# Fitting a helical minibinder to a bacterial carbonic anhydrase

Exposed protein backbone is an awkward thing to bind. Its carbonyls and amides already have water for partners, so a binder that covers them must offer hydrogen bonds of its own or make up the cost by burying nonpolar surface. That was the problem at this site on a bacterial carbonic anhydrase, a patch of loops bordered by helix and strand.

The target sequence: MSEKTFSTVITCMDGRVQLPVNEWMQNQYNTPYVDTITAAGPEKVILAGAASEVDSMKEKITISCDAHGSEVVAVAGHHDCAGNPVGREQKIEEIKQAVEAVQSWGFPVQVVGLYVNEKWEVKTI

The starting design, an 85-residue minibinder that met the site with two helices: QHNFSKKEEKKITKRFFYLRKIHEYLRRNLRRIFPYYKKYMKLNGKNLSPKETAAYYLYKKLNKIFQKVATEYFAVKKLYHEILQ

Computed backbone of the complex, before any changes:
């Protein structure tokens, strides 16, 4: 059996979360490569963004799944997000809702939610 | 480094390969049916044959099962790779 070498994350463009989130994905799924889909406040874009922005995300997930064989899509939100500046409890709730929305898109992947806290540690939701 | 006994390592390894088979089977079937799920969502369930509509509902049921299996599969997969390090 050939192991899949790619995982997928929808994450914030914020430079502070790039390494923590991608390294967490690599370690969690044992995938050397992480297809990274960015937005400013990705949970907000998934839930309330323009259809064109959401369609762009779906197109990239399709490439990640079909061309790279990714078996997982994570949705990562974070503390102190300029694109969606809500408190911690609201942020976590919105990430959960975004996970449900991405699940409803029906890709044959596991969908997981991630929160990056004030110490820049990645936590599963 | 991990704290598993040799007996525990054998159990994790057996569980991993078992879940991998189920996960691969489910994912393969979901990929085959996925175009019908997408068509249903794009058309809001309109202008579909009975077979296409049935495929959509089958996809939903299979995807729910798949999410549960995938959750356990990835958790066990992580333990398996920790054993290998």
């Amino acid at each position: 059996m050939s192991e899949k070498t790619f995982s997928t994350v929808i994450t914030c463009m914020d430079g502070r979360v790039q390494l923590p989130v991608n390294e967490w994905m690599q370690n969690q799924y044992n995938t050397p490569y992480v297809d990274t889909i960015t937005a400013a406040g990705p949970e907000k874009v998934i839930l309330a963004g323009a259809a064109s922005e959401v369609d762009s995300m779906k197109e990239k997930i399709t490439i990640s799944c079909d061309a790279h064989g990714s078996e997982v899509v994570a949705v990562a939100g974070h503390h102190d997000c300029a694109g969606n500046p809500v408190g911690r409890e609201q942020k976590i709730e919105e990430i959960k809702q975004a996970v449900e929305a991405v699940q409803s898109w029906g890709f044959p992947v596991q969908v997981v939610g991630l929160y990056v806290n004030e110490k820049w540690e990645v936590k599963t939701i | 480094q991990h704290n598993f006994s040799k007996k525990e390592e054998k159990k994790i390894t057996k569980r991993f390969f078992y879940l991998r088979k189920i996960h691969e089977y489910l994912r393969r079937n979901l990929r085959r049916i996925f175009p019908y799920y997408k068509k249903y969502m794009k058309l809001n369930g309109k202008n579909l044959s009975p077979k296409e509509t049935a495929a959509y509902y089958l996809y939903k049921k299979l995807n729910k099962i798949f999410q549960k299996v995938a959750t356990e599969y990835f958790a066990v997969k992580k333990l398996y790779h920790e054993i290998l390090q």

All structures and binding effects here came from computation, not measurement. A script chose the mutations, and each candidate was built on and compared with the current lead, initially the starting design. Target residues are labelled as such, and all others are the binder's.

1. The first candidate was Y37H+N63F. Y37, in helix 1, lay against target S104 and G106 and hydrogen-bonded to the S104 backbone, while N63, in helix 2, grazed target G106 and F107. The pair produced about equivalent predicted binding, and the lead stayed. H37 kept the hydrogen bond, and F63 reached target Q103 and G106. Histidine seemed a workable substitute, though a loss and a gain may have cancelled.

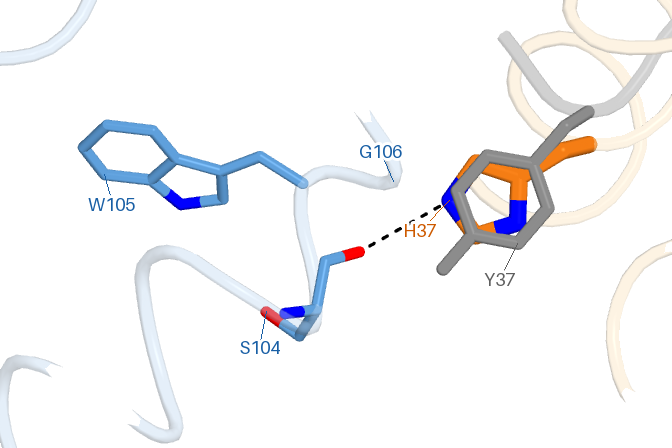
Y37H beside target S104, W105 and G106, with the old side chain gray, the new one orange and the target blue. The close-ups each come from a single predicted structure, whose polar contacts are dashed; some don't hold up in repeat predictions, and the text doesn't count them.

2. F74N+K77Y changed helix 2, where F74 rested against target Y29, E71, V72 and Q110, and K77 brushed target E3 and Y29. In this binder, the mutations sharply reduced predicted binding. No reliable complex emerged, plausibly because a small amide could not fill the ring's place.

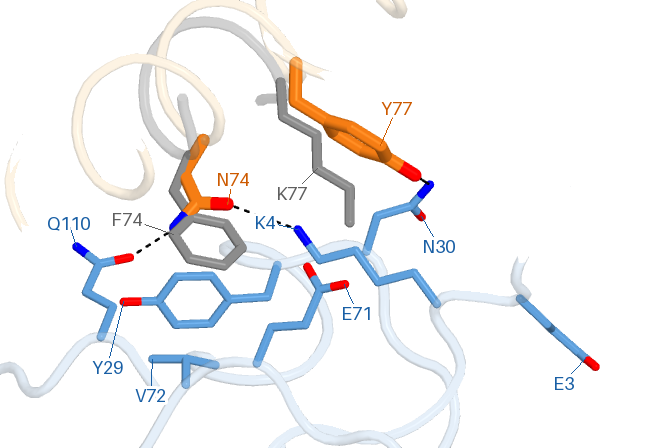
F74N+K77Y among target E3, Y29, E71, V72 and Q110.

3. In R31Y+F66V, R31 of helix 1 had a salt bridge to target D66, a hydrogen bond to the target C65 backbone and contact with target P108. F66 covered target P108 and V109. The variant's predicted affinity seemed about the same as the lead's, and it was not kept. Y31 preserved all but the salt bridge, while V66 lost steady contact. Neither the bridge nor the F66 ring appeared essential.

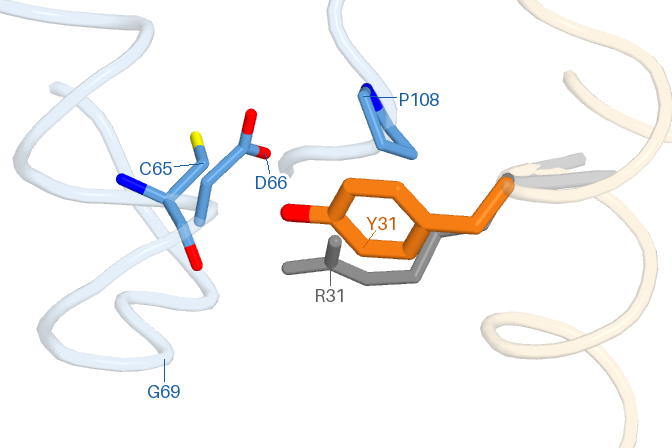
R31Y near target C65, D66 and P108.

4. N63S+F74K altered the lightly engaged N63 and the ring beside target Y29. The modelled effect was a probable impairment, and a large one. The binder found no convincing placement. Lysine, like asparagine before it, may have been too polar for the hollow F74 occupied.

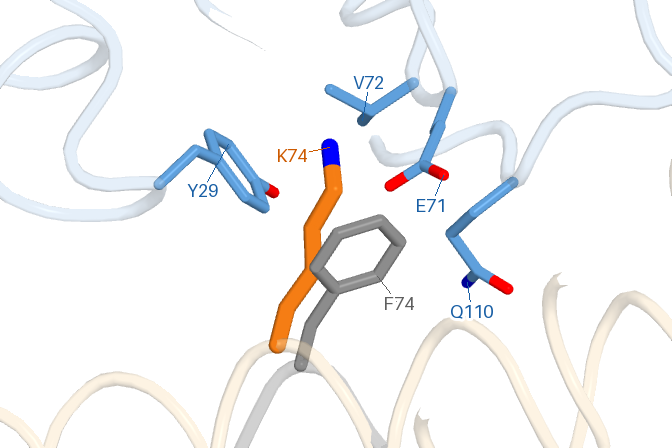
F74K laid onto the earlier design's pose, with target Y29, E71, V72 and Q110.

5. Y73H+F74I replaced that ring again, along with Y73, which skimmed target E71. The pairing was computed to be strongly unfavorable, with no dependable binding mode. Isoleucine is nonpolar, so the hollow may have needed a broad, flat side chain, although F74 was never mutated alone.

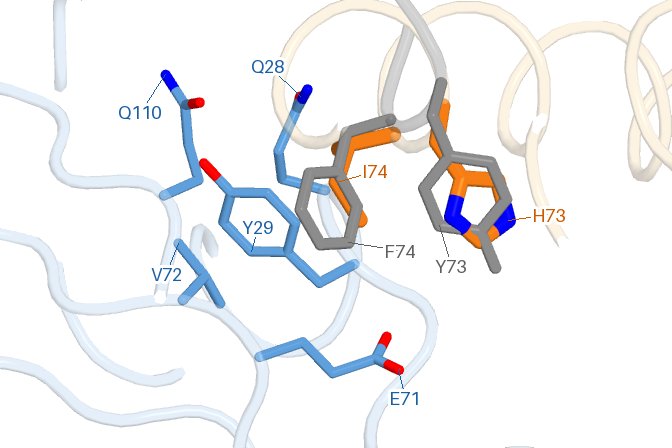
Y73H+F74I laid onto the earlier design's pose, near target Y29, E71, V72 and Q110.

6. R27Q+R31K exchanged two helix 1 arginines. R31 bridged to target D66. R27 bridged to target E71, hydrogen-bonded to the backbone of target S70 and P108, and sat near the like charge of target K4. The result was roughly equivalent predicted binding, leaving the lead unchanged. Q27 kept the P108 bond, and K31 still touched that proline. Both bridges vanished, suggesting they were worth little, though a new one between K77 and target E3 may have compensated.

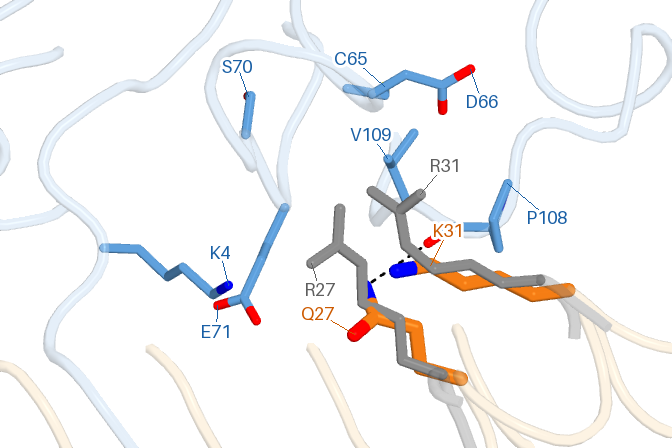
R27Q+R31K with target K4, C65, D66, S70, E71 and P108.

7. Y37L+M41V mutated the tyrosine over target S104 and G106, and a methionine at the fringe of target S104. Together they reduced predicted binding. Neither new side chain held steady contact. Since histidine had been tolerated at 37, this shallow surface probably suited a ring better than a branched chain.

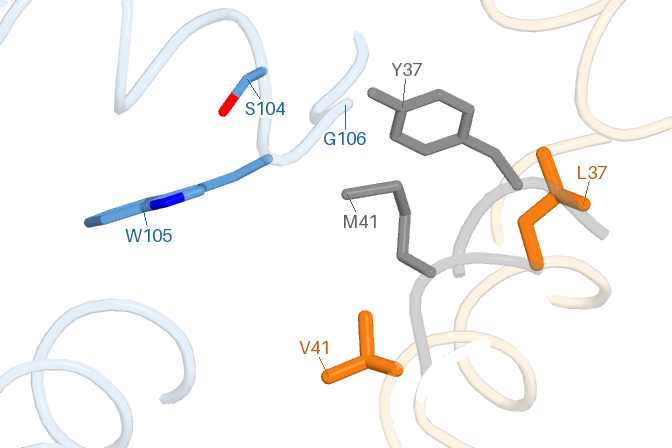
Y37L+M41V beside target S104, W105 and G106.

8. Next came R20K+N63Y. R20, in helix 1, touched target M1, and N63 only just reached target G106 and F107. Predicted affinity was higher, and this candidate became the current lead. K20 made no lasting contact, but Y63 settled against target Q103 and G106 and hydrogen-bonded to the backbone of target F107 and V109. The tyrosine was the likelier cause, since it could both cover the loop and satisfy its backbone with a hydroxyl, which F63 had lacked.

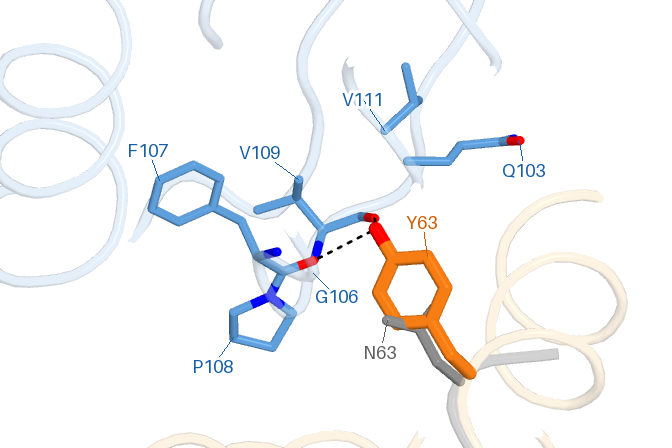
N63Y with target Q103, G106, F107 and V109.

9. R27N+F34Q replaced the arginine reaching target S70, E71 and P108, and the helix 1 ring lying on target G106 and F107. The prediction was a probable impairment. N27 and Q34 hydrogen-bonded to the backbone of target P108 and G106, respectively, but Y63 lost its G106 contact and F107 bond, and R31 its bond to target C65. Polar contact apparently did not make up for lost nonpolar cover.

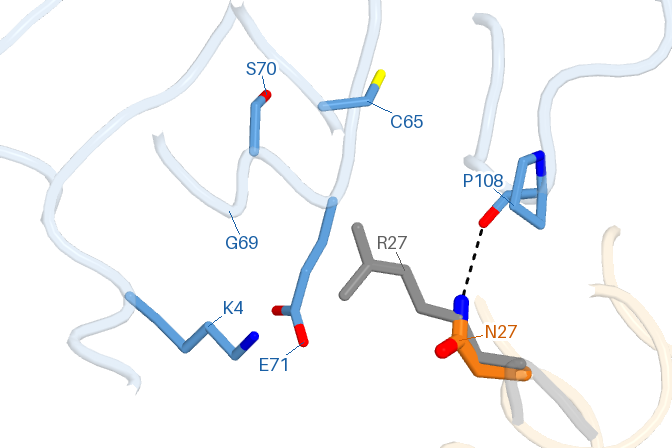
R27N near target S70, E71 and P108.

10. In M41N+K77Y, M41 was marginal to target S104, while K77 in the current lead formed a salt bridge with target E3. The combination was predicted to be highly unfavorable. N41 had no stable partner, and Y77 leaned on target K4 and N30. Losing the bridge may have mattered, but the contacts hardly explained so large a drop.

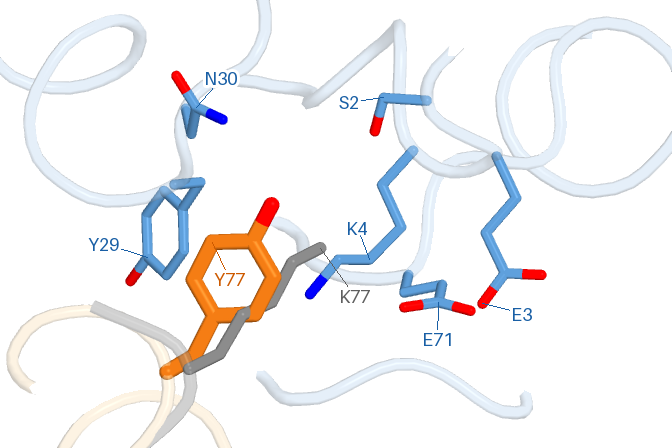
K77Y among target E3, K4 and N30.

11. F34L+Y37F changed both helix 1 rings along target S104, G106 and F107. It produced about equivalent modelled binding and was set aside. L34 only brushed target G106 and P108, while F37 gave up the hydrogen bond and lay against target W105 and G106. The ring at 37 therefore seemed more important than its hydroxyl.

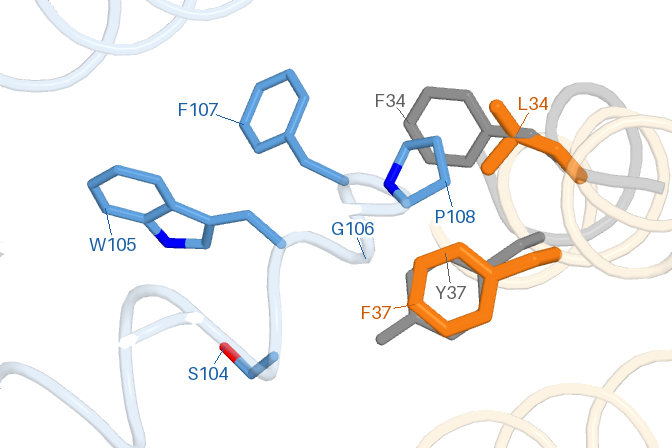
F34L+Y37F along target S104, W105, G106, F107 and P108.

12. F66L+A70V targeted the middle of helix 2, where F66 met target P108 and V109, and A70 sat against target Q110. These mutations greatly reduced predicted binding, leaving no trustworthy complex. Because an even smaller valine had been tolerated at 66, crowding at 70 was the likelier explanation.

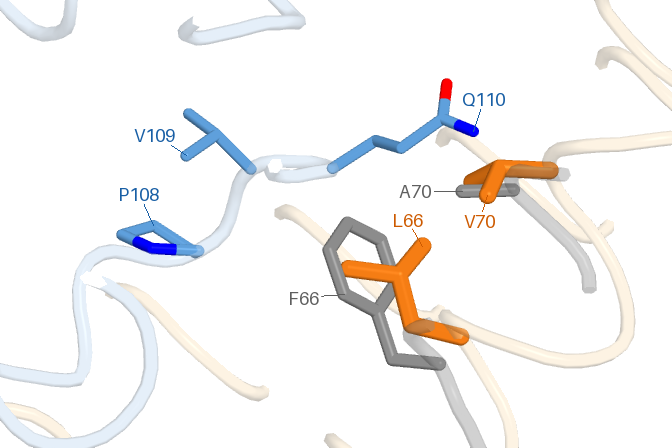
F66L+A70V beside target P108, V109 and Q110.

13. In Q67M+K77Q, Q67 hydrogen-bonded to the backbone of target V109 and V111, and K77 paired with target E3. The variant's computed affinity was far lower than the lead's. M67 merely touched target Q110, Q77 grazed target Y29, and R27 lost its salt bridge. Methionine cannot reproduce an amide's hydrogen bonds along a strand edge, though the loss of K77 may have shared the blame.

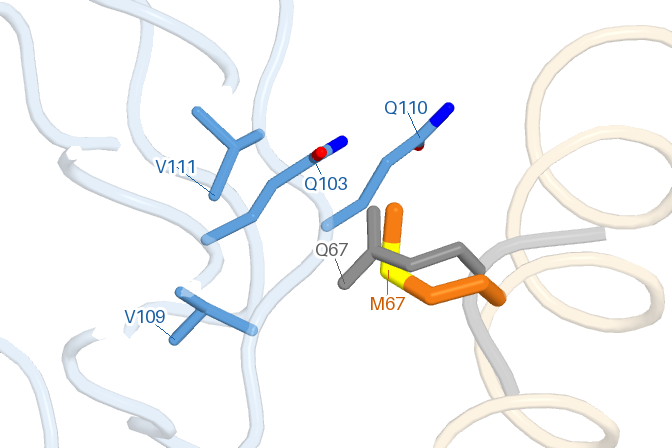
Q67M with target V109, Q110 and V111.

14. Y63V+K78Q replaced the tyrosine bonded to target F107 and V109, and a helix 2 lysine resting on target Q28. The modelled outcome was a probable and severe impairment, with no credible docking. Valine has neither tyrosine's reach nor its hydroxyl. Still, the starting design had docked with asparagine there, so valine's branching or K78Q may also have contributed.

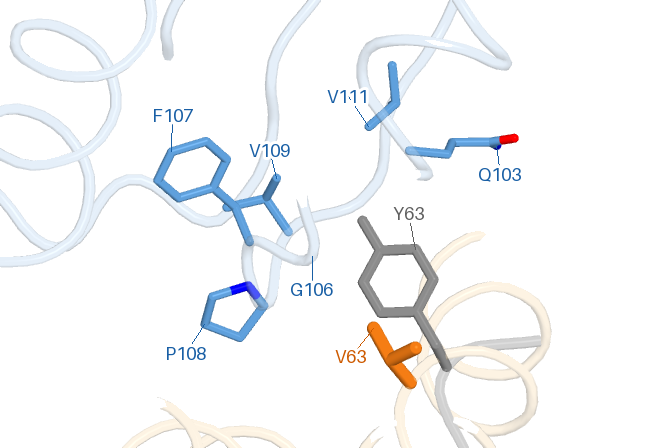
Y63V near target Q103, G106, F107 and V109.

15. L30A+R31K changed neighbors that both touched target P108, with R31 also bonded to target C65 and D66. The pair was predicted to be favorable and became the current lead. A30 drew back from the proline, K31 kept only that contact, and F34 now reached it too. Trimming the leucine may have let the ring settle closer. R31K had appeared earlier without a gain, but neither mutation was tested alone.

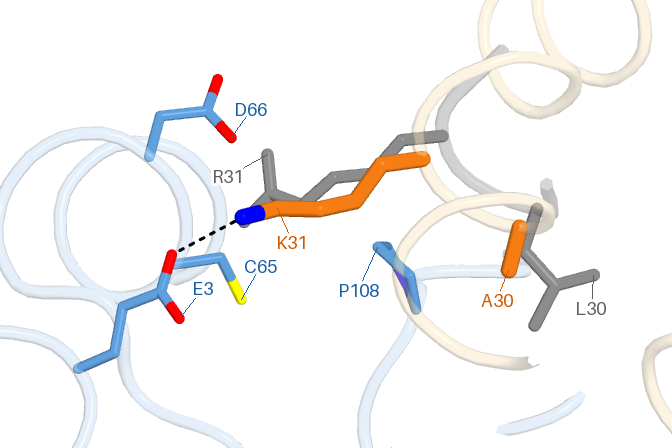
L30A+R31K with target C65, D66 and P108.

16. K20N+Y73D altered a lysine with no steady target partner and the tyrosine at the edge of target E71. It produced much looser predicted binding, and the placement became uncertain. Such slight contacts explained little, although aspartate could have repelled the nearby glutamate.

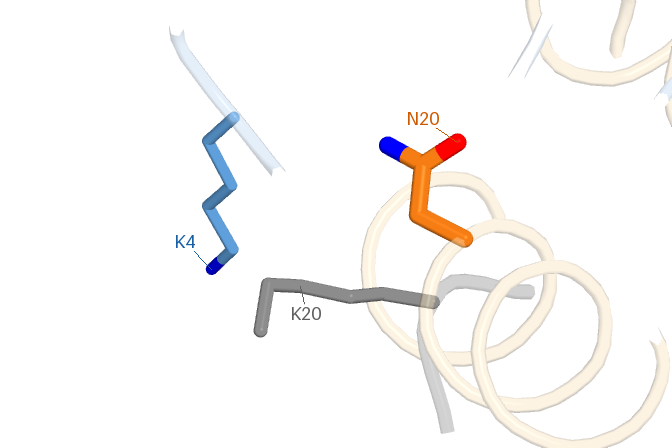
K20N laid onto the earlier design's pose, with target K4.

17. In E24R+H81Y, E24 of helix 1 stood clear of the target, while H81, near the end of helix 2, touched and hydrogen-bonded to target N30. The mutations did not appreciably alter predicted binding, so the lead remained. R24 was also unengaged, and Y81 kept the contact without the bond, which was presumably dispensable.

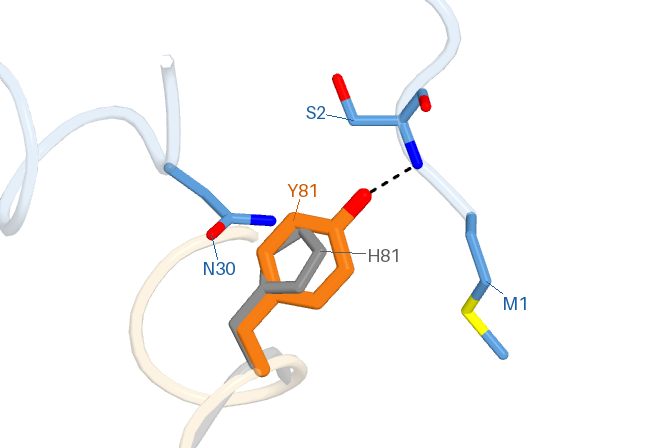
H81Y near target M1, S2 and N30.

18. H23N+K78M changed a helix 1 histidine grazing target E71 and the lysine on target Q28. Predicted affinity was lower than the lead's. N23 stayed marginal, M78 only skimmed target N27 and Q28, and Y63 lost close contact with target F107. Lysine may have suited this polar rim better than methionine did.

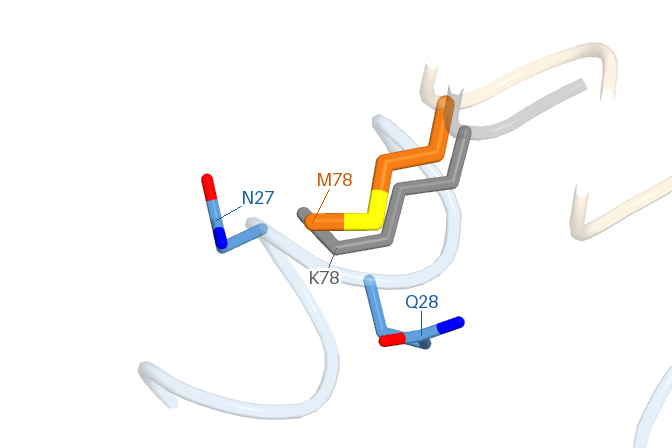
K78M beside target N27 and Q28.

The best design was candidate 15, carrying R20K+L30A+R31K+N63Y. It had a confidently modelled interface and far better predicted binding than the start.

Its sequence: QHNFSKKEEKKITKRFFYLKKIHEYLRRNAKRIFPYYKKYMKLNGKNLSPKETAAYYLYKKLYKIFQKVATEYFAVKKLYHEILQ

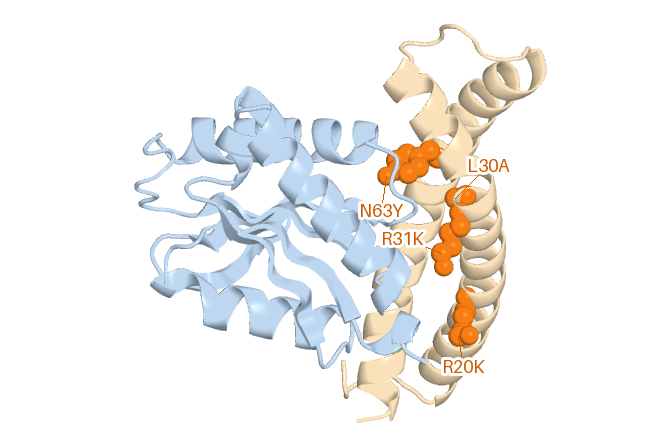
The final complex, with the target pale blue, the binder pale orange and side chains that differ from the start as orange spheres.

The predictions favored covering the target's stretch from Q103 to V111 with rings while satisfying its backbone. That meant tyrosine at 63, a ring at 37 and the glutamine amide at 67, supported by F34, Y59 and F66, with R27 bonding to the backbone of target S70 and P108. Around target Q110, they favored a small residue at 70, beside the hydrogen-bonding T71, and phenylalanine at 74 reaching target Y29. Alanine at 30 with lysine at 31 suited target P108, whereas the arginine salt bridges appeared optional.

The changes to avoid, by these predictions, were removing the ring at 37, 63 or 74, enlarging 70, making 34 polar and losing the amide at 67. Every candidate that replaced Y73, K77 or K78 also fared worse, despite their peripheral positions. Since mutations always came in pairs, each of these preferences remained an inference.